The target is thiamine biosynthesis protein ThiS from Eubacteriales: MRVIVNGREEILAEGLPLRDFIHSKGLVPEAYVFMLNDRVLARDELDRIFLKENDRLEILRFVGGG

The starting binder is a nanobody, numbered sequentially along its chain: QVQLQESGGGLVQAGGSLRLSCAASGITDGRKIMAWYRQTPGKQRERIAIILDSGITYYVDSVKGRFTISRDDAKNTMYLQMNSLIPEDTAVYYCNLNLIGSREVYDFWGRGTQVTVSS

This is the structural model for those sequences.
């Protein structure tokens, strides 16, 4: 499936859990804000989100210098 | 109850400047993420600038170097300084606030303020 991550297309496995995607990128979730289709995600939501075709995911650094 | 009120919009000639303000009232505890969106008729709203609770900012390419987002936490007010305006910047500008909790994010919007840039 196609997902736009920080403005760039990525081809991902169908129904990929967001948590698995975050782990695959080596990200520490507490250091980032995640936005899905312009909606800011709560921390506990990350465990319940499954990526879909044409989702837009934005991963923004929450802390400086990092 | 949280309320957002935009001000500072109006008519300006190309090359000019405007400063938008967003006053927030009723904010409780929590981490704040504030943003400016804009919308032209028939198109989806576009987030153009965002300021995180830490003070880190992000911009879309079309406004980088021309627009500056800032905030005054003591006044619960966010600003957008808009310089070197072009007709393509004509839109309704919306203030957006997200209050982030562990289980929920509370999302609030202002009513919008019109910015019109004439050539």
């Amino acid at each position: 499936m196609r997902v736009i991550v920080n403005g760039r297309e990525e081809i991902l496995a169908e129904g990929l859990p967001l948590r698995d995607f975050i782990h695959s990128k080596g990200l520490v979730p507490e250091a980032y804000v995640f936005m899905l289709n312009d909606r800011v995600l709560a921390r506990d939501e990350l465990d319940r989100i499954f990526l879909k075709e044409n989702d837009r995911l934005e991963i923004l650094r929450f802390v400086g210098g990092g | 109850q949280v309320q957002l009120q935009e001000s500072g919009g109006g008519l300006v000639q190309a090359g000019g400047s405007l400063r938008l303000s967003c006053a927030a009232s009723g904010i409780t505890d929590g981490r704040k993420i504030m943003a400016w969106y804009r919308q032209t008729p028939g198109k989806q709203r576009e987030r153009i600038a965002i300021i995180l609770d830490s003070g880190i900012t992000y911009y879309v390419d079309s406004v980088k170097g021309r627009f500056t987002i800032s905030r005054d936490d003591a006044k619960n007010t966010m600003y957008l300084q808009m310089n070197s305006l072009i007709p393509e910047d004509t839109a309704v500008y919306y203030c957006n606030l997200n209050l982030i909790g562990s289980r929920e994010v509370y999302d609030f919007w202002g009513r919008g303020t019109q910015v019109t840039v004439s050539s």

The site on ThiS combines hydrophobic strand residues (Val33, Met35, Leu60) and loop residues (Val40, Leu41, Ala42, Phe62, Val63) with charged Asp38, Glu58 and Arg61, plus Arg43 and Asp44 in a helix. All structures and binding effects here are computed, not measured. Each design mutates the best binder so far, called the baseline. The starting baseline has no reliably predicted binding pose.

Q: Would you expect Ile50Val/Ser102Tyr/Arg103Trp to destabilise the complex?

A: Yes, the complex is predicted to be less stable. Trimming a CDR2 side chain and adding aromatic rings to CDR3 leaves the pose unresolved, so contacts cannot explain the result. The baseline stays.

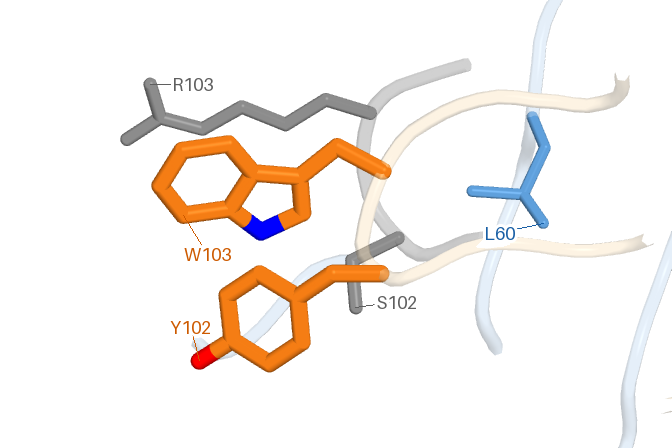
Arg103Trp and Ser102Tyr near target Leu60, with old side chains in gray, new ones in orange and target residues in blue. The close-ups each come from a single predicted structure, whose polar contacts are dashed; a bond that most other predictions lack is treated as absent in the text.

Q: Is Ile56Ala/Ile100Phe/Val105Thr better, worse or a tie?

A: Better, by prediction, and it becomes the baseline. A credible pose appears, with binder Phe100 against target Val40 and Phe62. Binder Thr105 lies against target Val40 and Ala42 and hydrogen-bonds to the Val40 backbone, which a valine side chain cannot do. Binder Ala56 only grazes the target. The three mutations' contributions cannot be separated.

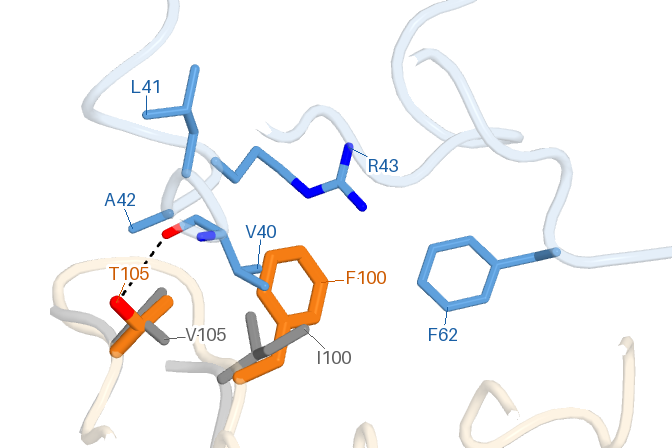
Ile100Phe and Val105Thr with target Val40 to Arg43 and Phe62.

Q: What happens to affinity when Ser54Gly is introduced?

A: Predicted affinity rises, and the mutation is kept. The CDR2 serine rests on target Phe62 and hydrogen-bonds to its backbone, whereas glycine merely brushes target Val63. However, binder Gly101 gains a backbone hydrogen bond with target Arg43. Giving up one contact may let the nanobody settle better elsewhere.

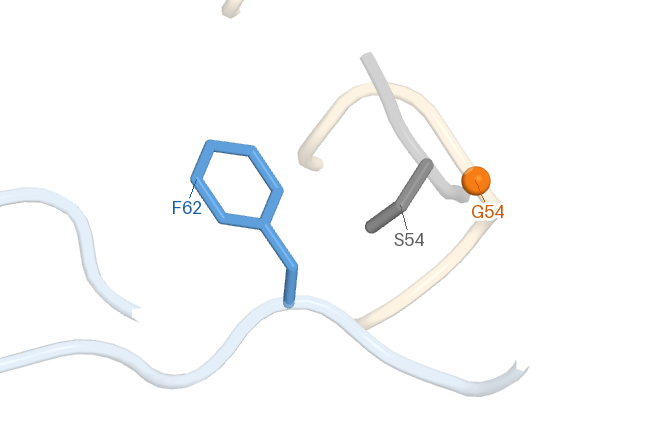
Ser54Gly beside target Phe62.

Q: Is Ser102Asn/Glu104His likely to destabilise the complex?

A: No, the modelled complex is stabilised, and both CDR3 mutations carry forward. Binder Asn102 retains serine's backbone hydrogen bonds with target Arg43 and Asp44 and adds packing against Arg43. Binder His104, like the glutamate before it, only skims target Ala42. The added packing or the removed charge could be responsible.

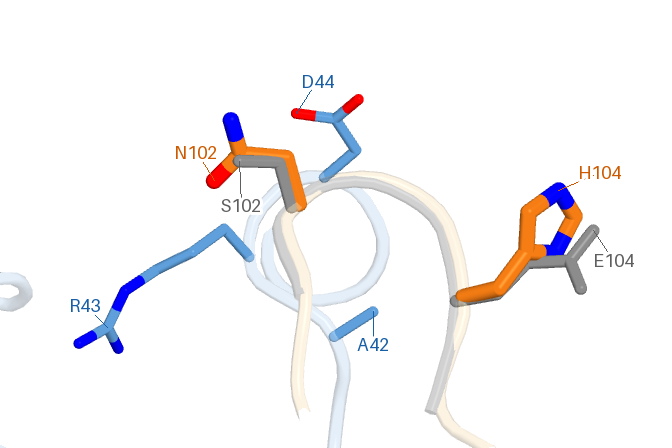
Ser102Asn and Glu104His with target Ala42, Arg43 and Asp44.

Q: How would you tag Leu52Ile/Gly55Ile: better, worse or tie?

A: Worse in the prediction, so the baseline stands. In CDR2, Ile52 meets target Val33, Leu60 and Phe62 as leucine does, and Ile55 adds contact with target Val63. The contacts do not explain the loss, though beta-branched residues may strain this loop.

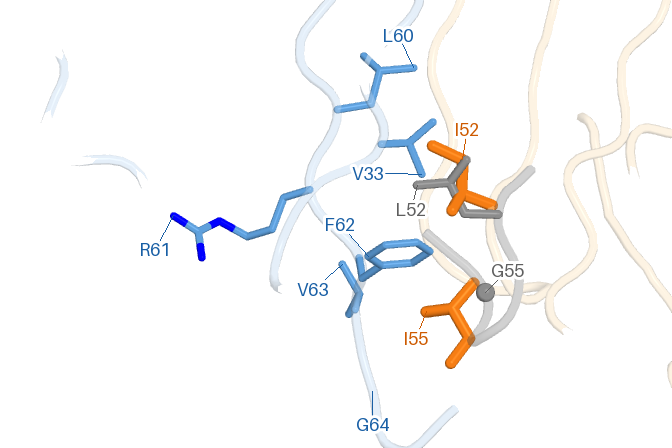
Leu52Ile and Gly55Ile with target Val33 and Leu60 to Gly64.

Q: How does affinity respond to Gly54Trp/Asn98Asp/Asn102Gln?

A: Predicted affinity falls sharply, and the design is dropped. No dependable pose remains. In the baseline, binder Gly54 sits near target Val63, Asn98 against target Val40, and Asn102 against target Arg43. Tryptophan may crowd CDR2, or aspartate may bury a charge against a hydrophobic surface.

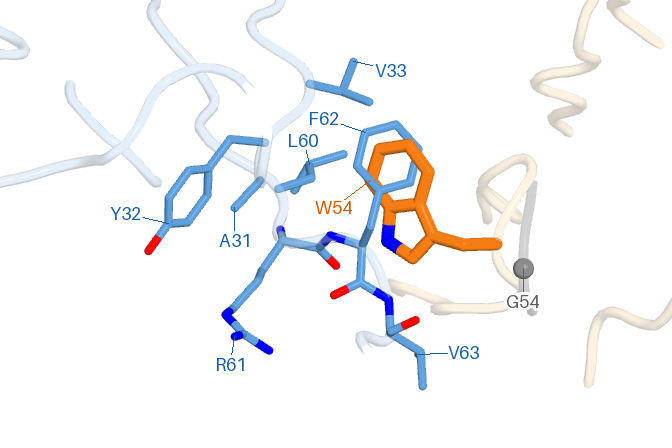
Gly54Trp with target residues including Val33, Phe62 and Val63.

Q: Would you expect Leu52Val/Gly101Trp/Asn102Arg to destabilise the complex?

A: Yes, severely, according to the prediction, so the baseline is unchanged. The binder can no longer be placed reliably. Valine may be too short for the target's Val33, Leu60 and Phe62 patch, tryptophan may disrupt the backbone pairing with target Arg43, and arginine may repel that same residue.

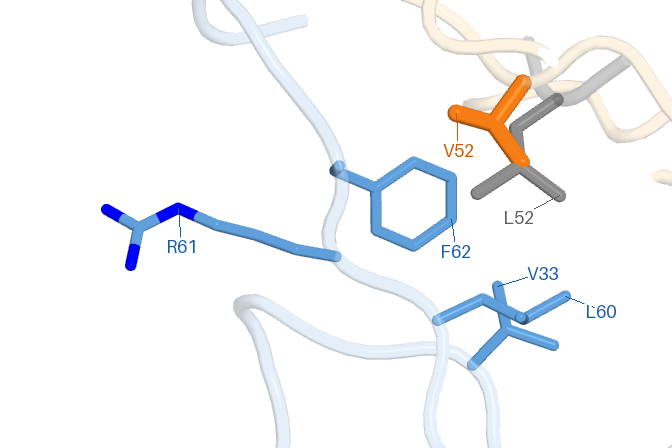
Leu52Val with target Val33, Leu60, Arg61 and Phe62.

Q: Better, worse or tie: where does Asn98Tyr/Arg103Leu/His104Asp belong?

A: It is predicted to be far worse and is discarded. Its pose is uncertain. Binder Arg103 and His104 make only glancing contacts in the baseline, while Asn98 fits against target Val40. A bulky tyrosine there is one suspect, and the more negative CDR3 is another.

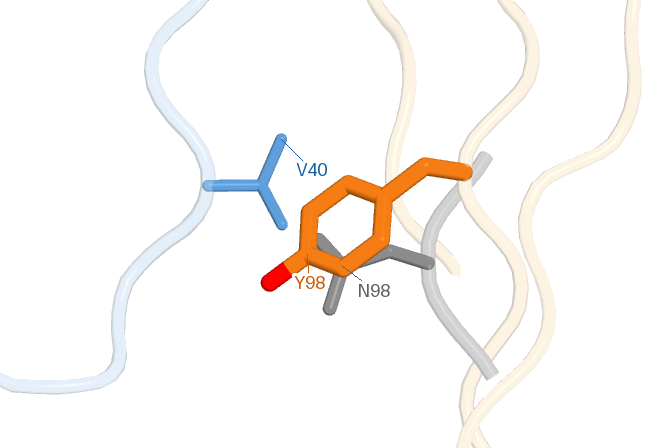
Asn98Tyr beside target Val40.

Q: What does Arg31Gly do to affinity?

A: Predicted affinity holds about steady, and the baseline keeps its arginine. Glycine removes a CDR1 positive charge close to target Arg43 but gives up packing against target Phe62. Meanwhile, binder Phe100 trades target Arg43 for Val33 and Phe62. The gains and losses may cancel.

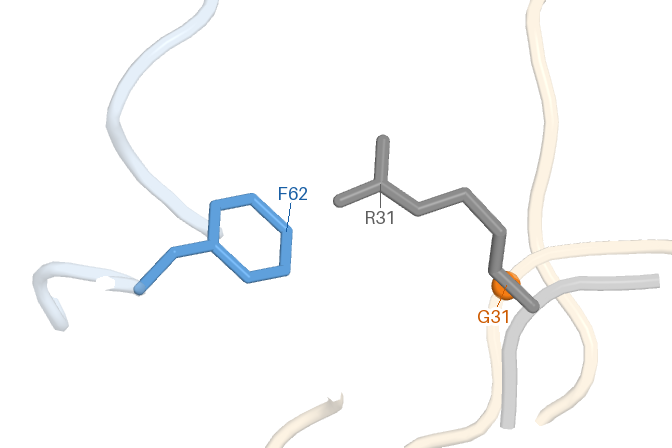
Arg31Gly beside target Phe62.

Q: Should Arg31Ile/Phe100Leu destabilise the complex?

A: No, computed stability improves, making this the baseline. Binder Ile31 removes the like charge near target Arg43 while, unlike glycine, preserving contact with target Phe62. Binder Leu100 lies against target Ala42, whereas phenylalanine meets Val40 and Arg43. Relieving repulsion without losing packing is a plausible explanation, but the leucine may also contribute.

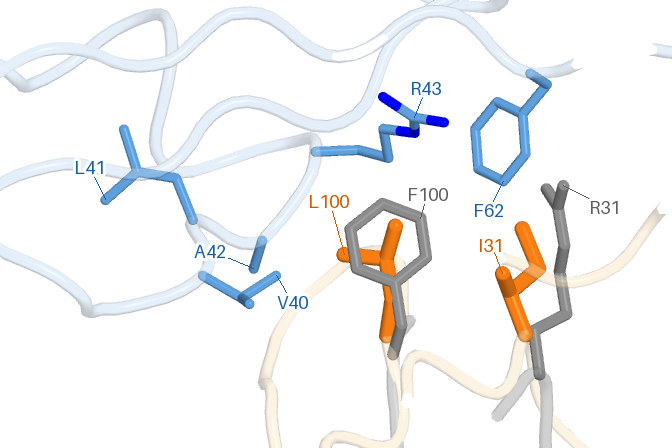
Phe100Leu and Arg31Ile with target Val40 to Arg43 and Phe62.

Q: Is Asn102Thr/Tyr106Asp better, worse or a tie?

A: Roughly a tie in the prediction, so it is not adopted. Binder Thr102 keeps the hydrogen bonds with target Arg43 and Asp44, which use only backbone atoms. Neither residue at binder position 106 makes lasting contact with the target.

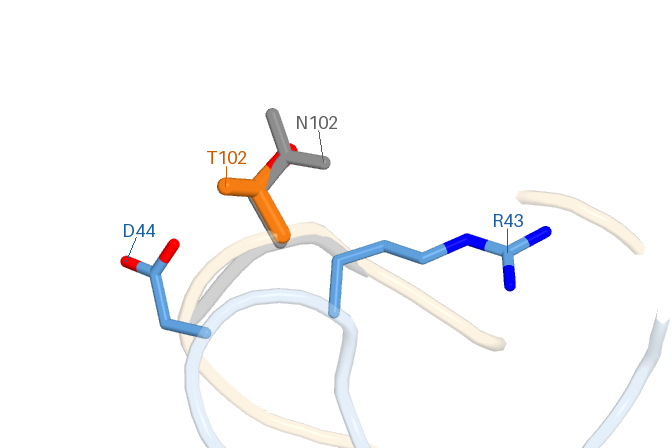
Asn102Thr with target Arg43 and Asp44.

Q: What happens to affinity with Ile50Leu/Arg103His/Thr105Phe?

A: Predicted affinity drops steeply, and the baseline holds. No trustworthy pose emerges. Phenylalanine is bulky and lacks the hydroxyl that binder Thr105 offers the target Val40 backbone. Reshaping binder Ile50 could also disturb its fit against target Met35 and Leu60, so the cause remains open.

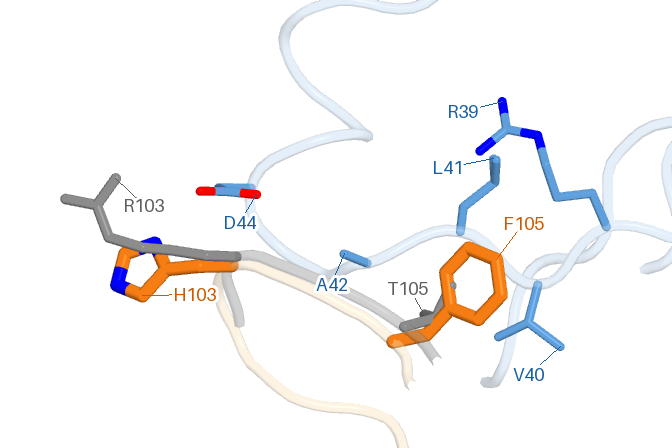
Thr105Phe and Arg103His with target Arg39 to Ala42 and Asp44.

Q: Would you expect Asp53Glu/Asn102Thr/Asp107Ser to destabilise the complex?

A: No, the complex is predicted to be more stable, and all three mutations are kept. Their own contacts are unchanged: binder position 53 grazes target Phe62, 102 keeps its backbone bonds, and 107 has no steady partner. Elsewhere, binder Thr105 swaps packing against target Ala42 for a hydrogen bond to its backbone, and binder Ile33 loses contact with target Val40. The benefit may therefore be indirect.

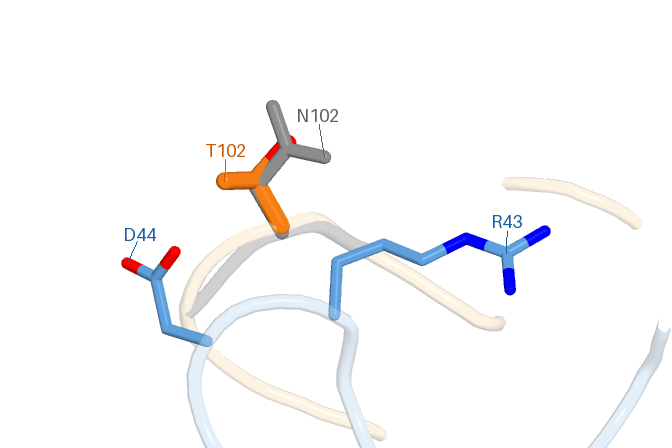
Asn102Thr beside target Arg43 and Asp44.

Q: Which tag suits Gly54Ser/His104Glu/Thr105Val: better, worse or tie?

A: Worse, by a wide predicted margin, so these reversions are rejected. Binder Ser54 rests on target Phe62 again, and Glu104 still skims target Ala42. Binder Val105 contacts target Val40, Leu41 and Ala42 but loses threonine's hydrogen bonds. Target Val40 also gains contact with binder Ile33 and loses it with binder Leu100. The missing hydroxyl is a likely factor, although serine at 54 is already known to fare worse than glycine.

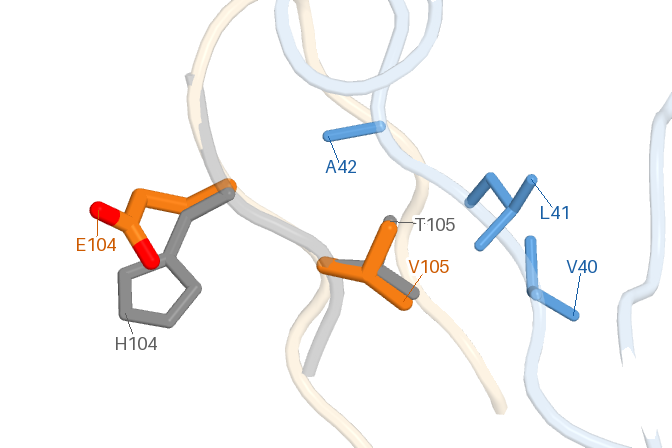
Thr105Val and His104Glu with target Val40, Leu41 and Ala42.

Q: How does affinity change with Glu53Trp?

A: Computed affinity falls a long way, and glutamate stays. Either side chain only brushes target Phe62, but with tryptophan, binder Ile31 loses its packing against that residue and binder Leu100 loses target Val40. The large ring seems to unsettle neighbouring loops without adding useful contact.

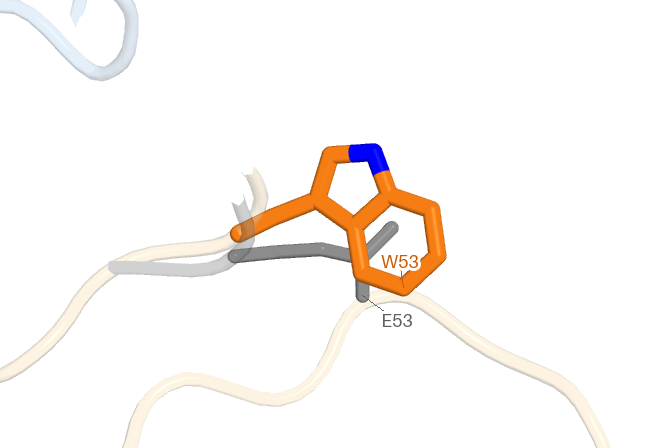
Glu53Trp, with no target residue near enough to draw.

Q: Is Ile33Val/Thr102Pro likely to destabilise the complex?

A: Yes, modelled stability falls, and the baseline remains. The shorter side chain at binder position 33 still meets the target's Val33, and binder Pro102 retains backbone bonds with target Arg43 and Asp44. These contacts leave the loss unexplained, though looser packing or a stiffer CDR3 could contribute.

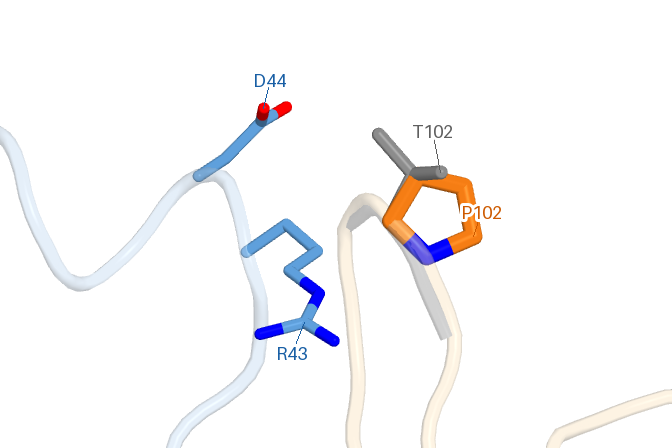
Thr102Pro with target Arg43 and Asp44.

The best design overall, predicted to bind far better than the start and with a confidently modelled interface, carries Arg31Ile/Asp53Glu/Ser54Gly/Ile56Ala/Ile100Leu/Ser102Thr/Glu104His/Val105Thr/Asp107Ser.

Its sequence is: QVQLQESGGGLVQAGGSLRLSCAASGITDGIKIMAWYRQTPGKQRERIAIILEGGATYYVDSVKGRFTISRDDAKNTMYLQMNSLIPEDTAVYYCNLNLLGTRHTYSFWGRGTQVTVSS

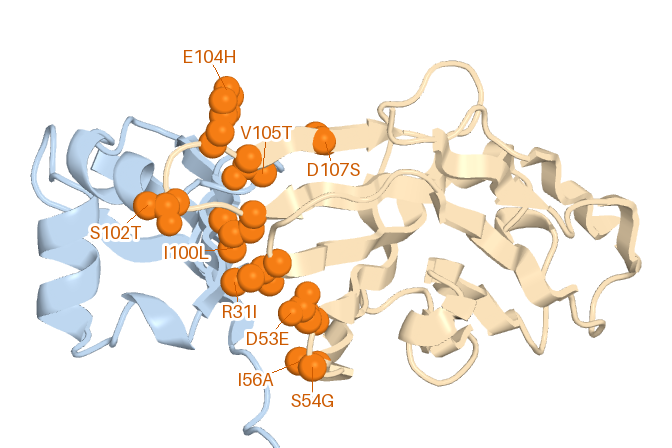
The final complex, with the target in pale blue, the binder in pale orange and side chains that differ from the start as orange spheres.

Against ThiS, the predictions favor moderately sized hydrophobic side chains over the target's Val33, Met35, Leu60 and Phe62, supplied by binder Ile31, Ile33, Ile50 and Leu52, alongside the small Ala56. Binder Tyr58 lies against target Leu60 and hydrogen-bonds to the target Arg61 backbone, while the binder's framework Arg47 forms salt bridges with target Asp38 and Glu58. Neither binder position is tested by mutation.

In CDR3, they favor a loop that hydrogen-bonds to the target's backbone. Binder Gly101 and Thr102 pair with the target's Arg43 and Asp44 segment, and serine or asparagine at 102 makes the same bonds. Binder Asn98 and Leu100 cover target Val40, and Thr105 offers a compact side chain with a hydroxyl for the backbone of target Val40 and Ala42.

The predictions also favor glycine at binder position 54 and argue against tryptophan at 53. Less certainly, because the mutations come in groups, they discourage positive charge near target Arg43, large rings at binder positions 54, 98, 101 and 105, and loss of the hydroxyl at 105.